Designing a minibinder against an insect GSKIP domain

The target is a GSKIP domain-containing protein from Neoptera, a group of winged insects. The starting design, a helical minibinder of 84 residues, sits against its C-terminal helix, where hydrophobic side chains lie among charged ones.

Target sequence: MESNGETIIQWKKEAQSVLNDIKLHVQDVELSNLQPPSSGVYFNITTLENKKFCIYLGRPGFKVVGNNYDDITIVNNNQVYETPYALLNNISDQYAQSFENLITNKLLELKEKN

Starting binder: MSEEEEELEEALRKVFGEKYEESPSYKVIAEFLLQVARRRGREFVELFLSTDEKSLREFFDFLLKEIPGAIEVARAKIRKEESQ

Backbone model:
């Protein structure tokens, strides 16, 4: 009986952690204005490319559910991402490129150190 | 699979053979690196091939720390394949 209340609080905490983790990698990220389901939470992203998405976060992971803020009209998307970084690699080419540059530069750094 | 991807995969198996076969997180990291090689081509592969084993091990340790969900993603994919 109490699991719904604690589940909603847990998903809001998880969403806030995600917002904090990725806010420097996007133009904007915020909780959705949609009523959250008991099974998870919605949040909205504007990528560095100025593309907008609505994201569901729940037990399966991250899933694009809309191509605009507060949009849950995508019903045939089977792609679920386990991390916000995997999600961003897919929906933001500028993030994907910067991440690949980061890991390449790290490899160069380690090679030069050793 | 391209020649670049095959060379990278062979190098990964040489350096991480036991972990590559036994660790889901190493498989996920390896697949990610193959994807980078596909996008960047010879430049990335040559960098990798010219890097010493110690540096490659430190590089993987860095990636494991910077991709915190990699283990869970790898385990979920492996469980799904095994249950089918």
């Amino acid at each position: 009986m109490e699991s719904n209340g604690e589940t909603i609080i847990q998903w809001k905490k998880e969403a806030q952690s995600v917002l904090n983790d990725i806010k420097l990698h996007v133009q904007d990220v915020e909780l959705s204005n949609l009523q959250p389901p008991s099974s998870g939470v919605y949040f909205n992203i504007t990528t560095l490319e100025n593309k907008k998405f609505c994201i569901y976060l729940g037990r399966p992971g991250f899933k694009v559910v809309g191509n605009n803020y507060d949009d849950i009209t995508i019903v045939n998307n089977n792609q679920v991402y386990e991390t916000p970084y995997a999600l961003l690699n897919n929906i933001s080419d500028q993030y994907a490129q910067s991440f690949e540059n980061l890991i390449t530069n790290k490899l160069l750094e380690l090679k030069e150190k050793n | 699979m391209s020649e670049e991807e095959e060379e990278l995969e062979e190098a990964l198996r040489k350096v991480f053979g036991e972990k590559y076969e036994e660790s889901p997180s190493y498989k996920v990291i390896a697949e990610f690196l193959l994807q980078v090689a596909r996008r960047r081509g010879r430049e990335f592969v040559e960098l990798f091939l010219s890097t010493d084993e110690k540096s490659l091990r430190e590089f993987f340790d860095f990636l494991l720390k910077e991709i915190p969900g990699a283990i869970e993603v790898a385990r979920a994919k492996i469980r799904k394949e095994e249950s089918q």

Every complex here is a computed model, and every binding outcome a prediction rather than a measurement. Each round makes substitutions in the parent sequence, meaning the best design so far.

1. Q: The binder's Arg39, in helix 2, packs against and forms a salt bridge with target Glu100, while its Phe62, in helix 4, rests on target Lys106. Is the R39K/F62L variant predicted to be a poorer binder than the parent sequence? A: Yes, poorer, so it is set aside. The pose shifts, and Lys39 keeps the salt bridge but not the packing. Leu62 still meets Lys106. Smaller side chains may cover less surface, though neither substitution is tested alone.

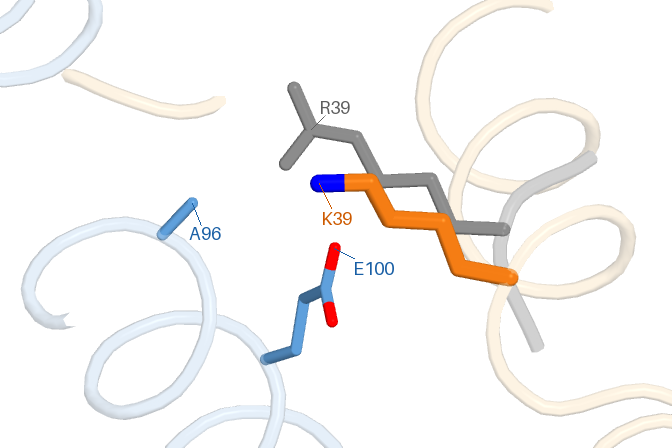
R39K near target Ala96 and Glu100, with the old side chain gray, the new one orange and target residues blue. In every panel, a dashed line is a polar contact in that particular model; the discussion ignores those that don't recur across predictions.

2. Q: Besides Arg39's pairing with target Glu100, the binder's Phe48 grazes target Leu107 and its Lys54 lies against target Asn114. Does R39A/F48Y/K54L hurt predicted binding? A: No, it is essentially unchanged, and the parent sequence stays. Ala39 hardly reaches Glu100, and binder Arg40 also loses its salt bridge there. However, Tyr48 and binder Phe44 now pack on Leu107, and Leu54 keeps the Asn114 contact. Hydrophobic gains may offset the lost charge pairs.

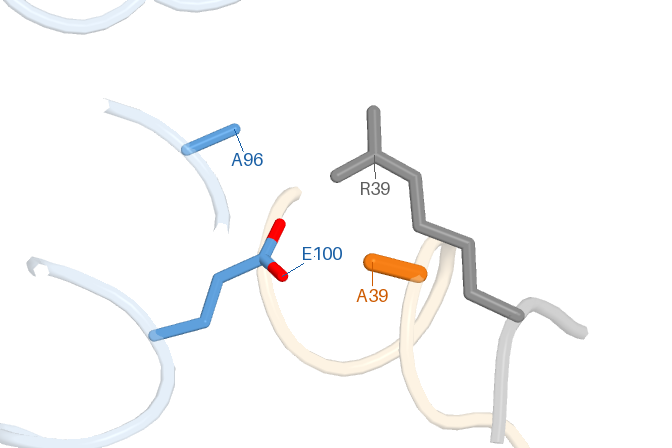
R39A beside target Ala96 and Glu100.

3. Q: The binder's Ile67, in a loop, touches target Phe99; its Ala70, in helix 5, has no steady partner. How does I67Y/A70H rate: helpful, harmful or neutral? A: It helps predicted binding greatly and becomes the parent sequence. In a shifted pose, Tyr67 spans target Phe99 and Asp21, while His70 hydrogen-bonds to Asp21 and packs on target Pro84. Binder Gln35 also gains target Tyr85. Rings that both pack and donate hydrogen bonds probably suit this partly polar patch, but the two substitutions share the credit.

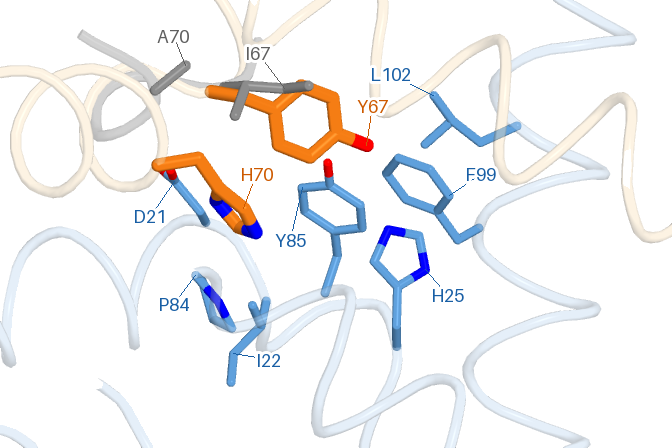
I67Y/A70H, with the old binder laid onto the new pose, near target Asp21, His25, Pro84 and Phe99.

4. Q: In binder helix 4, Leu63 packs on target Ile103, while Leu56 and Glu66 only brush target Leu107 and Asp21, respectively. Does L56E/L63H/E66S retain, exceed or fall short of the parent sequence's predicted binding? A: It falls short and is dropped. His63 moves to target Phe99, Glu56 has no steady contact, and Ser66 remains marginal. Replacing leucines with polar residues plausibly weakens the cover over the target's hydrophobic stripe.

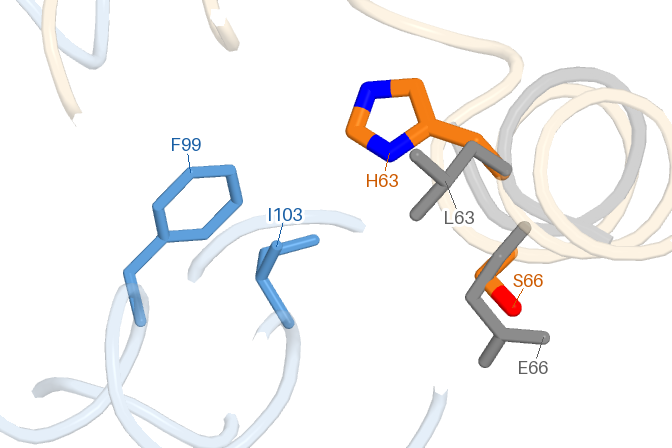
L63H/E66S with target Phe99 and Ile103.

5. Q: Binder Phe62 packs on target Leu102 and Lys106, Tyr67 on target Asp21 and Phe99, and Lys77 skims target Glu82. Put plainly, does F62E/Y67H/K77R help or harm predicted binding? A: It harms it badly, so the parent sequence stands. Glu62 finds no steady partner, His67 scarcely reaches target Leu24, and Arg77 hydrogen-bonds to target Gln97 in a displaced pose. Losing the aromatic packing at 62 and 67 is a likely cause.

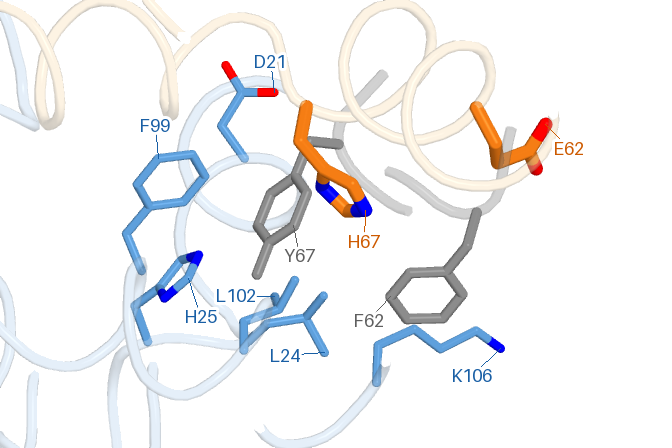
F62E/Y67H near target Asp21, Leu24, Phe99, Leu102 and Lys106.

6. Q: Binder Gln35 packs on target Tyr85 and hydrogen-bonds to target Asn89; binder Phe59 nestles among target Ile103, Lys106, Leu107 and Leu110. Suppose we swap in Q35L/F59Y: is that an upgrade? A: No, it is a large predicted downgrade, and is discarded. Leu35 loses both partners. Tyr59 keeps its neighbors and hydrogen-bonds to the Ile103 backbone, but the pose moves and binder Arg39 loses a salt bridge to target Asp93. Either the missing amide or the added hydroxyl could be responsible.

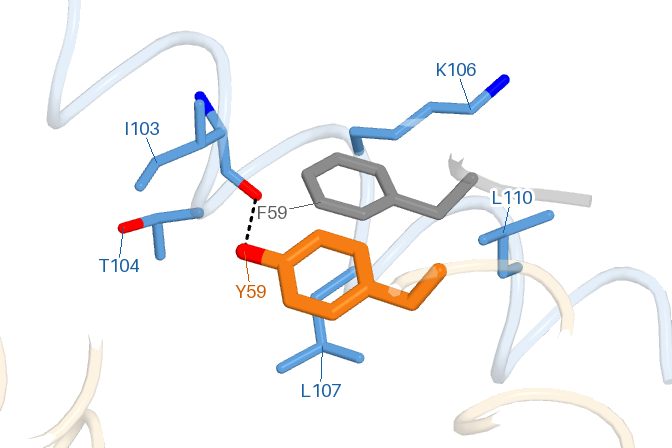
F59Y among target Ile103, Lys106, Leu107 and Leu110.

7. Q: Binder Glu31 has no steady target contact, whereas binder Phe62 covers target Leu102 and Lys106. Is the E31D/F62I variant expected to bind more poorly than the parent sequence? A: Yes, and it is not kept. Asp31 also stays clear of the target, while Ile62 trades both partners for target Leu110. Position 62 is thus the likelier cause: a short, branched side chain may not replace the ring's reach.

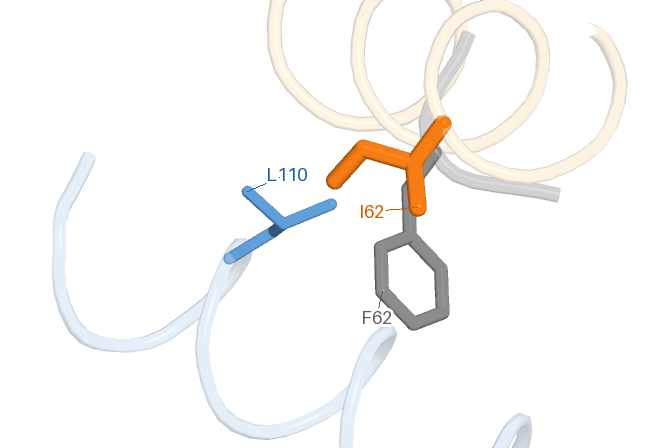
F62I, with the old binder laid onto the new pose, beside target Leu110.

8. Q: Binder Phe44, in helix 3, packs on target Ile103 and Leu107, Thr51 on target Leu107 and Lys111, and Pro68 just grazes target Asp21. Does F44I/T51Q/P68I hurt modeled binding? A: Yes, severely, so the parent sequence is unchanged. The pose shifts, leaving Ile44 on target Thr104, Gln51 on Lys111 alone and Ile68 without a steady contact. Reduced packing on Leu107 may matter, as may losing a rigid proline at the start of helix 5.

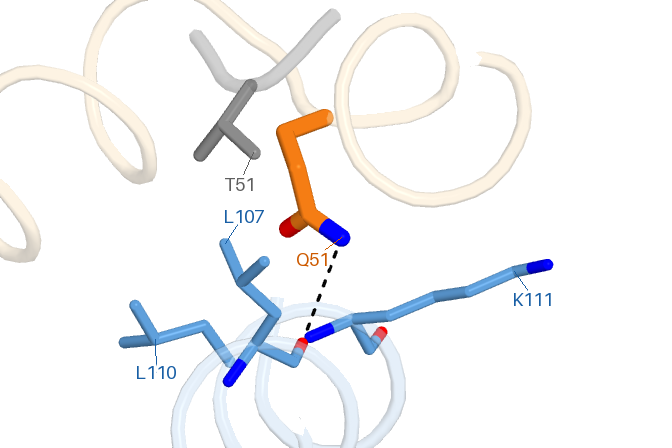
T51Q with target Leu107, Leu110 and Lys111.

9. Q: Binder Phe62 sits on target Leu102 and Lys106, Val73 on the target's Val18 and Phe62, and Lys80 on target Trp11 and Arg59. Would you rate F62R/V73L/K80H helpful, harmful or neutral? A: Very harmful in the prediction, and it goes no further. Arg62 puts positive charge near Lys106, Leu73 relocates to target Tyr95 and Phe99, and His80 loses contact. Charge repulsion and a bulkier residue at 73 could both contribute to the altered pose.

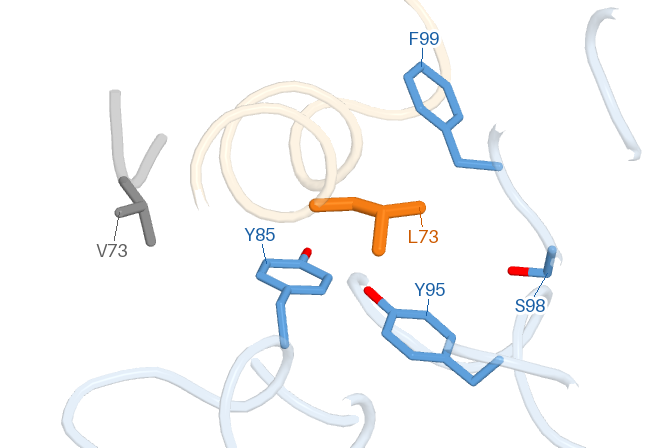
V73L, with the old binder laid onto the new pose, near target Tyr95 and Phe99.

10. Q: In binder helix 5, Ala74 and Ile78 have no steady partners, and Lys77 barely reaches target Glu82. Does A74L/K77R/I78L retain, exceed or fall short of the parent sequence's predicted binding? A: It exceeds it and becomes the new parent sequence. Arg77 forms a salt bridge with Glu82, packs on target Trp11, Arg59 and Gly61, and hydrogen-bonds to the backbone of target Arg59, Pro60 and Glu82. Leu74 only brushes Glu82, and Leu78 makes no steady contact. Arginine's broad, donor-rich tip probably suits these loops, though it is not tested alone. Round 5 suggests that it needs the rest of the pose intact.

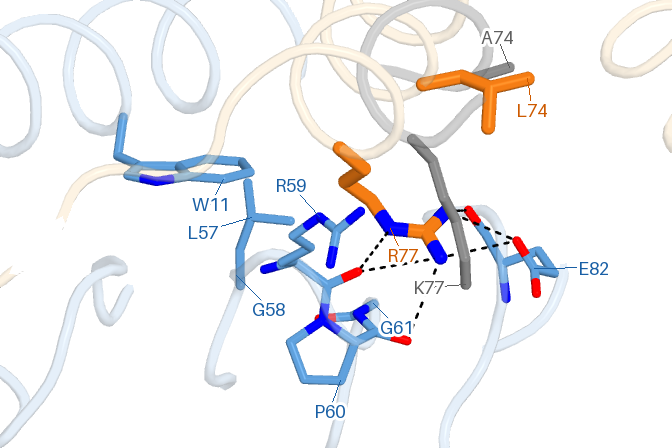
A74L/K77R near target Trp11, Arg59, Pro60, Gly61 and Glu82.

11. Q: Binder Leu33 skims target Ile103, Gln35 packs on target Tyr85 and Ala86, and the terminal Gln84 has no steady contact. In plain terms, does L33H/Q35Y/Q84M help or harm? A: It does great harm to predicted binding and is dropped. In a shifted pose, Tyr35 merely grazes target Glu100, while His33 and Met84 add no contacts. Tyrosine may fit poorly at 35, or histidine may disturb the binder's own packing.

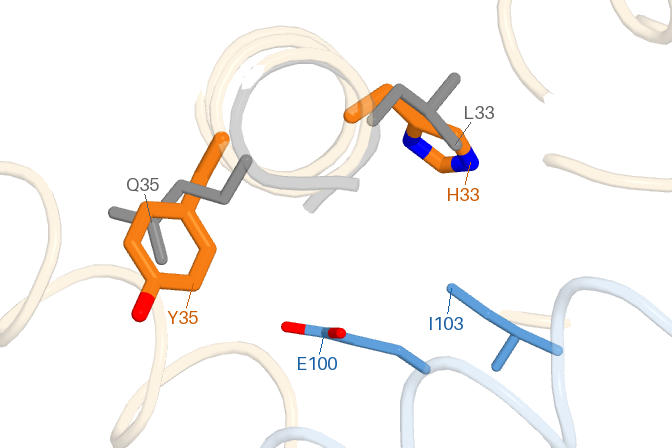
L33H/Q35Y, with the old binder laid onto the new pose, near target Glu100 and Ile103.

12. Q: Binder Phe32 lies against target Tyr85 and Phe99, Gln35 against target Tyr85 and Ala86, and Leu56 at the edge of target Leu107. Would swapping in F32S/Q35K/L56A be an upgrade? A: No, it is a predicted downgrade, and the parent sequence remains. None of the new residues holds a steady target contact. Helix 2 probably needs its packing around Tyr85, which a small serine cannot supply.

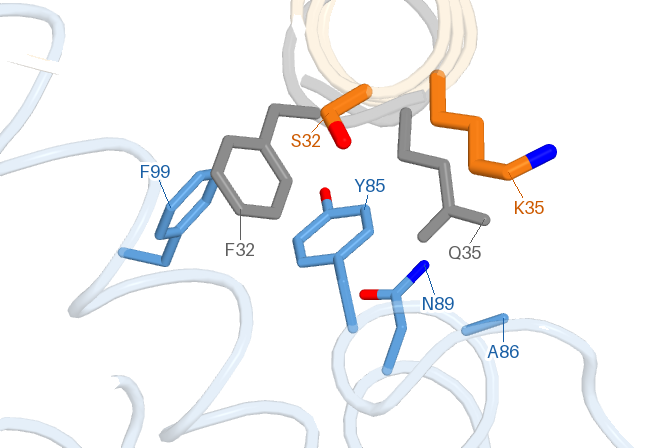
F32S/Q35K near target Tyr85, Ala86, Asn89 and Phe99.

13. Q: Binder Phe32 touches target Tyr85 and Phe99, and binder Arg39 now forms salt bridges with target Asp93 and Glu100. Is the F32Y/R39K variant a poorer binder in the model? A: Yes, far poorer, so it is rejected. The pose changes: Tyr32 leaves Tyr85 and packs on Phe99 and target Ile103, while Lys39 pairs only with Glu100. Arginine may span the acids better, although round 2, in the earlier pose, tolerates its loss.

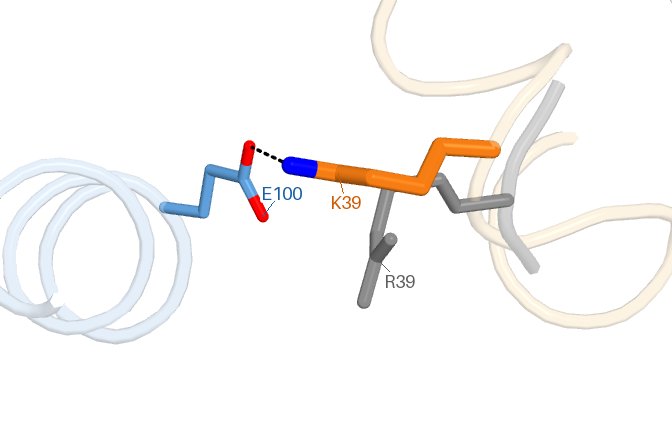
R39K, with the old binder laid onto the new pose, beside target Glu100.

14. Q: Binder Arg39 links target Asp93 and Glu100, and binder Phe59 packs on target Ile103, Lys106, Leu107 and Leu110. Does R39K/F59Y hurt predicted binding? A: Yes, greatly, and it is not carried forward. The model cannot place this variant reliably, so no new contacts can explain the result.

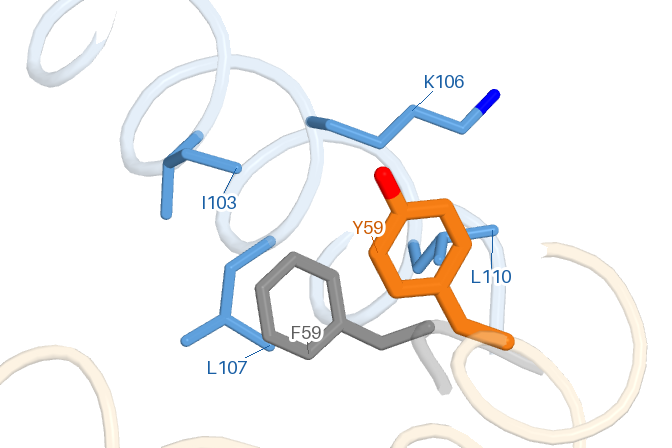
F59Y, with the variant laid onto the earlier design's pose, near target Ile103, Lys106, Leu107 and Leu110.

15. Q: Binder Val36 packs on target Phe99 and Glu100. Binder Tyr67 touches target Asp21 and Phe99 and hydrogen-bonds to target His25, while binder Ser83 has no steady partner. Is V36S/Y67L/S83L helpful, harmful or neutral? A: Strongly harmful by prediction, leaving the parent sequence in place. The pose shifts, and Ser36 exchanges packing for a hydrogen bond to Glu100. Leu67 only skims Phe99 and target Leu102; Leu83 stays clear. Like histidine in round 5, leucine apparently lacks tyrosine's reach.

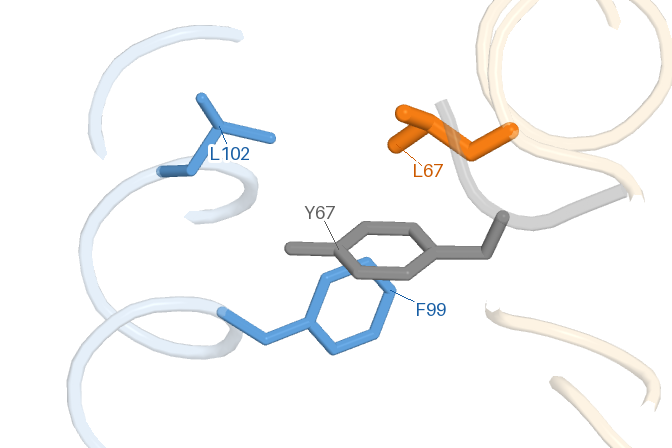
Y67L, with the old binder laid onto the new pose, near target Phe99 and Leu102.

16. Q: Binder Thr51 rests on target Leu107, and binder Phe59 on target Ile103, Lys106, Leu107 and Leu110. Does T51V/F59Y retain, exceed or fall short of the parent sequence's predicted binding? A: It falls far short and is set aside. Val51 adds target Leu110 and Lys111, but Tyr59 keeps only Lys106 as the pose moves. Every variant containing F59Y fares much worse, suggesting that the hydroxyl suits this hydrophobic site poorly, though it always comes with another substitution.

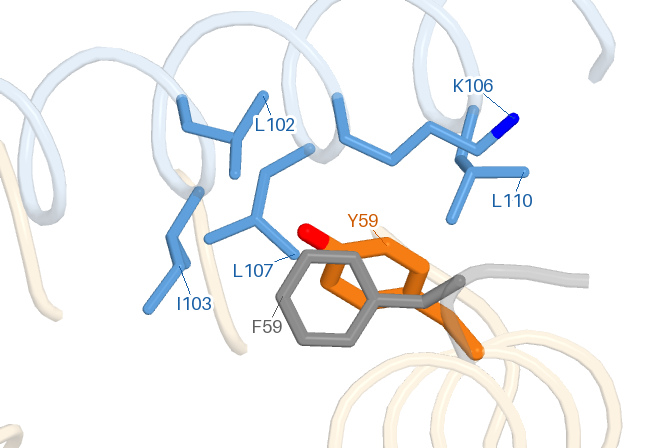
F59Y near target Leu102, Ile103, Lys106, Leu107 and Leu110.

The best design is that of round 10, carrying I67Y/A70H/A74L/K77R/I78L. It has a confidently modeled interface and is predicted to bind far better than the starting design.

Final binder: MSEEEEELEEALRKVFGEKYEESPSYKVIAEFLLQVARRRGREFVELFLSTDEKSLREFFDFLLKEYPGHIEVLRARLRKEESQ

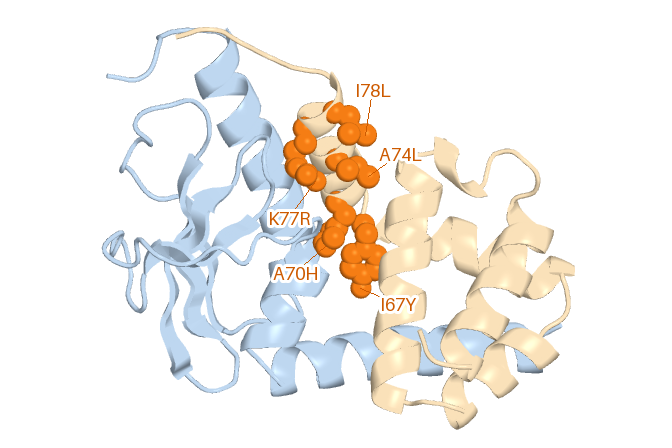
The whole final complex, with the target pale blue, the binder pale orange and side chains that differ from the start as orange spheres.

What does this target want from a binder? The predictions favor hydrophobic cover along its C-terminal helix, from Phe99 to Leu110, supplied by phenylalanines at binder positions 32, 44, 59 and 62, with Val36 and Leu47. At the edge, they favor binder Gln35 against target Tyr85, and binder Arg39 and Arg40 facing the acidic patch of target Asp93 and Glu100.

They also favor extending the interface, with binder Tyr67 and His70 offering rings and hydrogen bonds around target Asp21, a compact Val73 against target Val18, and Arg77 reaching target Glu82 and the nearby backbone.

They disfavor tyrosine at binder position 59, charged or aliphatic residues at 62, smaller residues at 67, lysine at 39, and polar replacements for the hydrophobic contacts. Because substitutions always come in groups, each of these preferences remains an inference.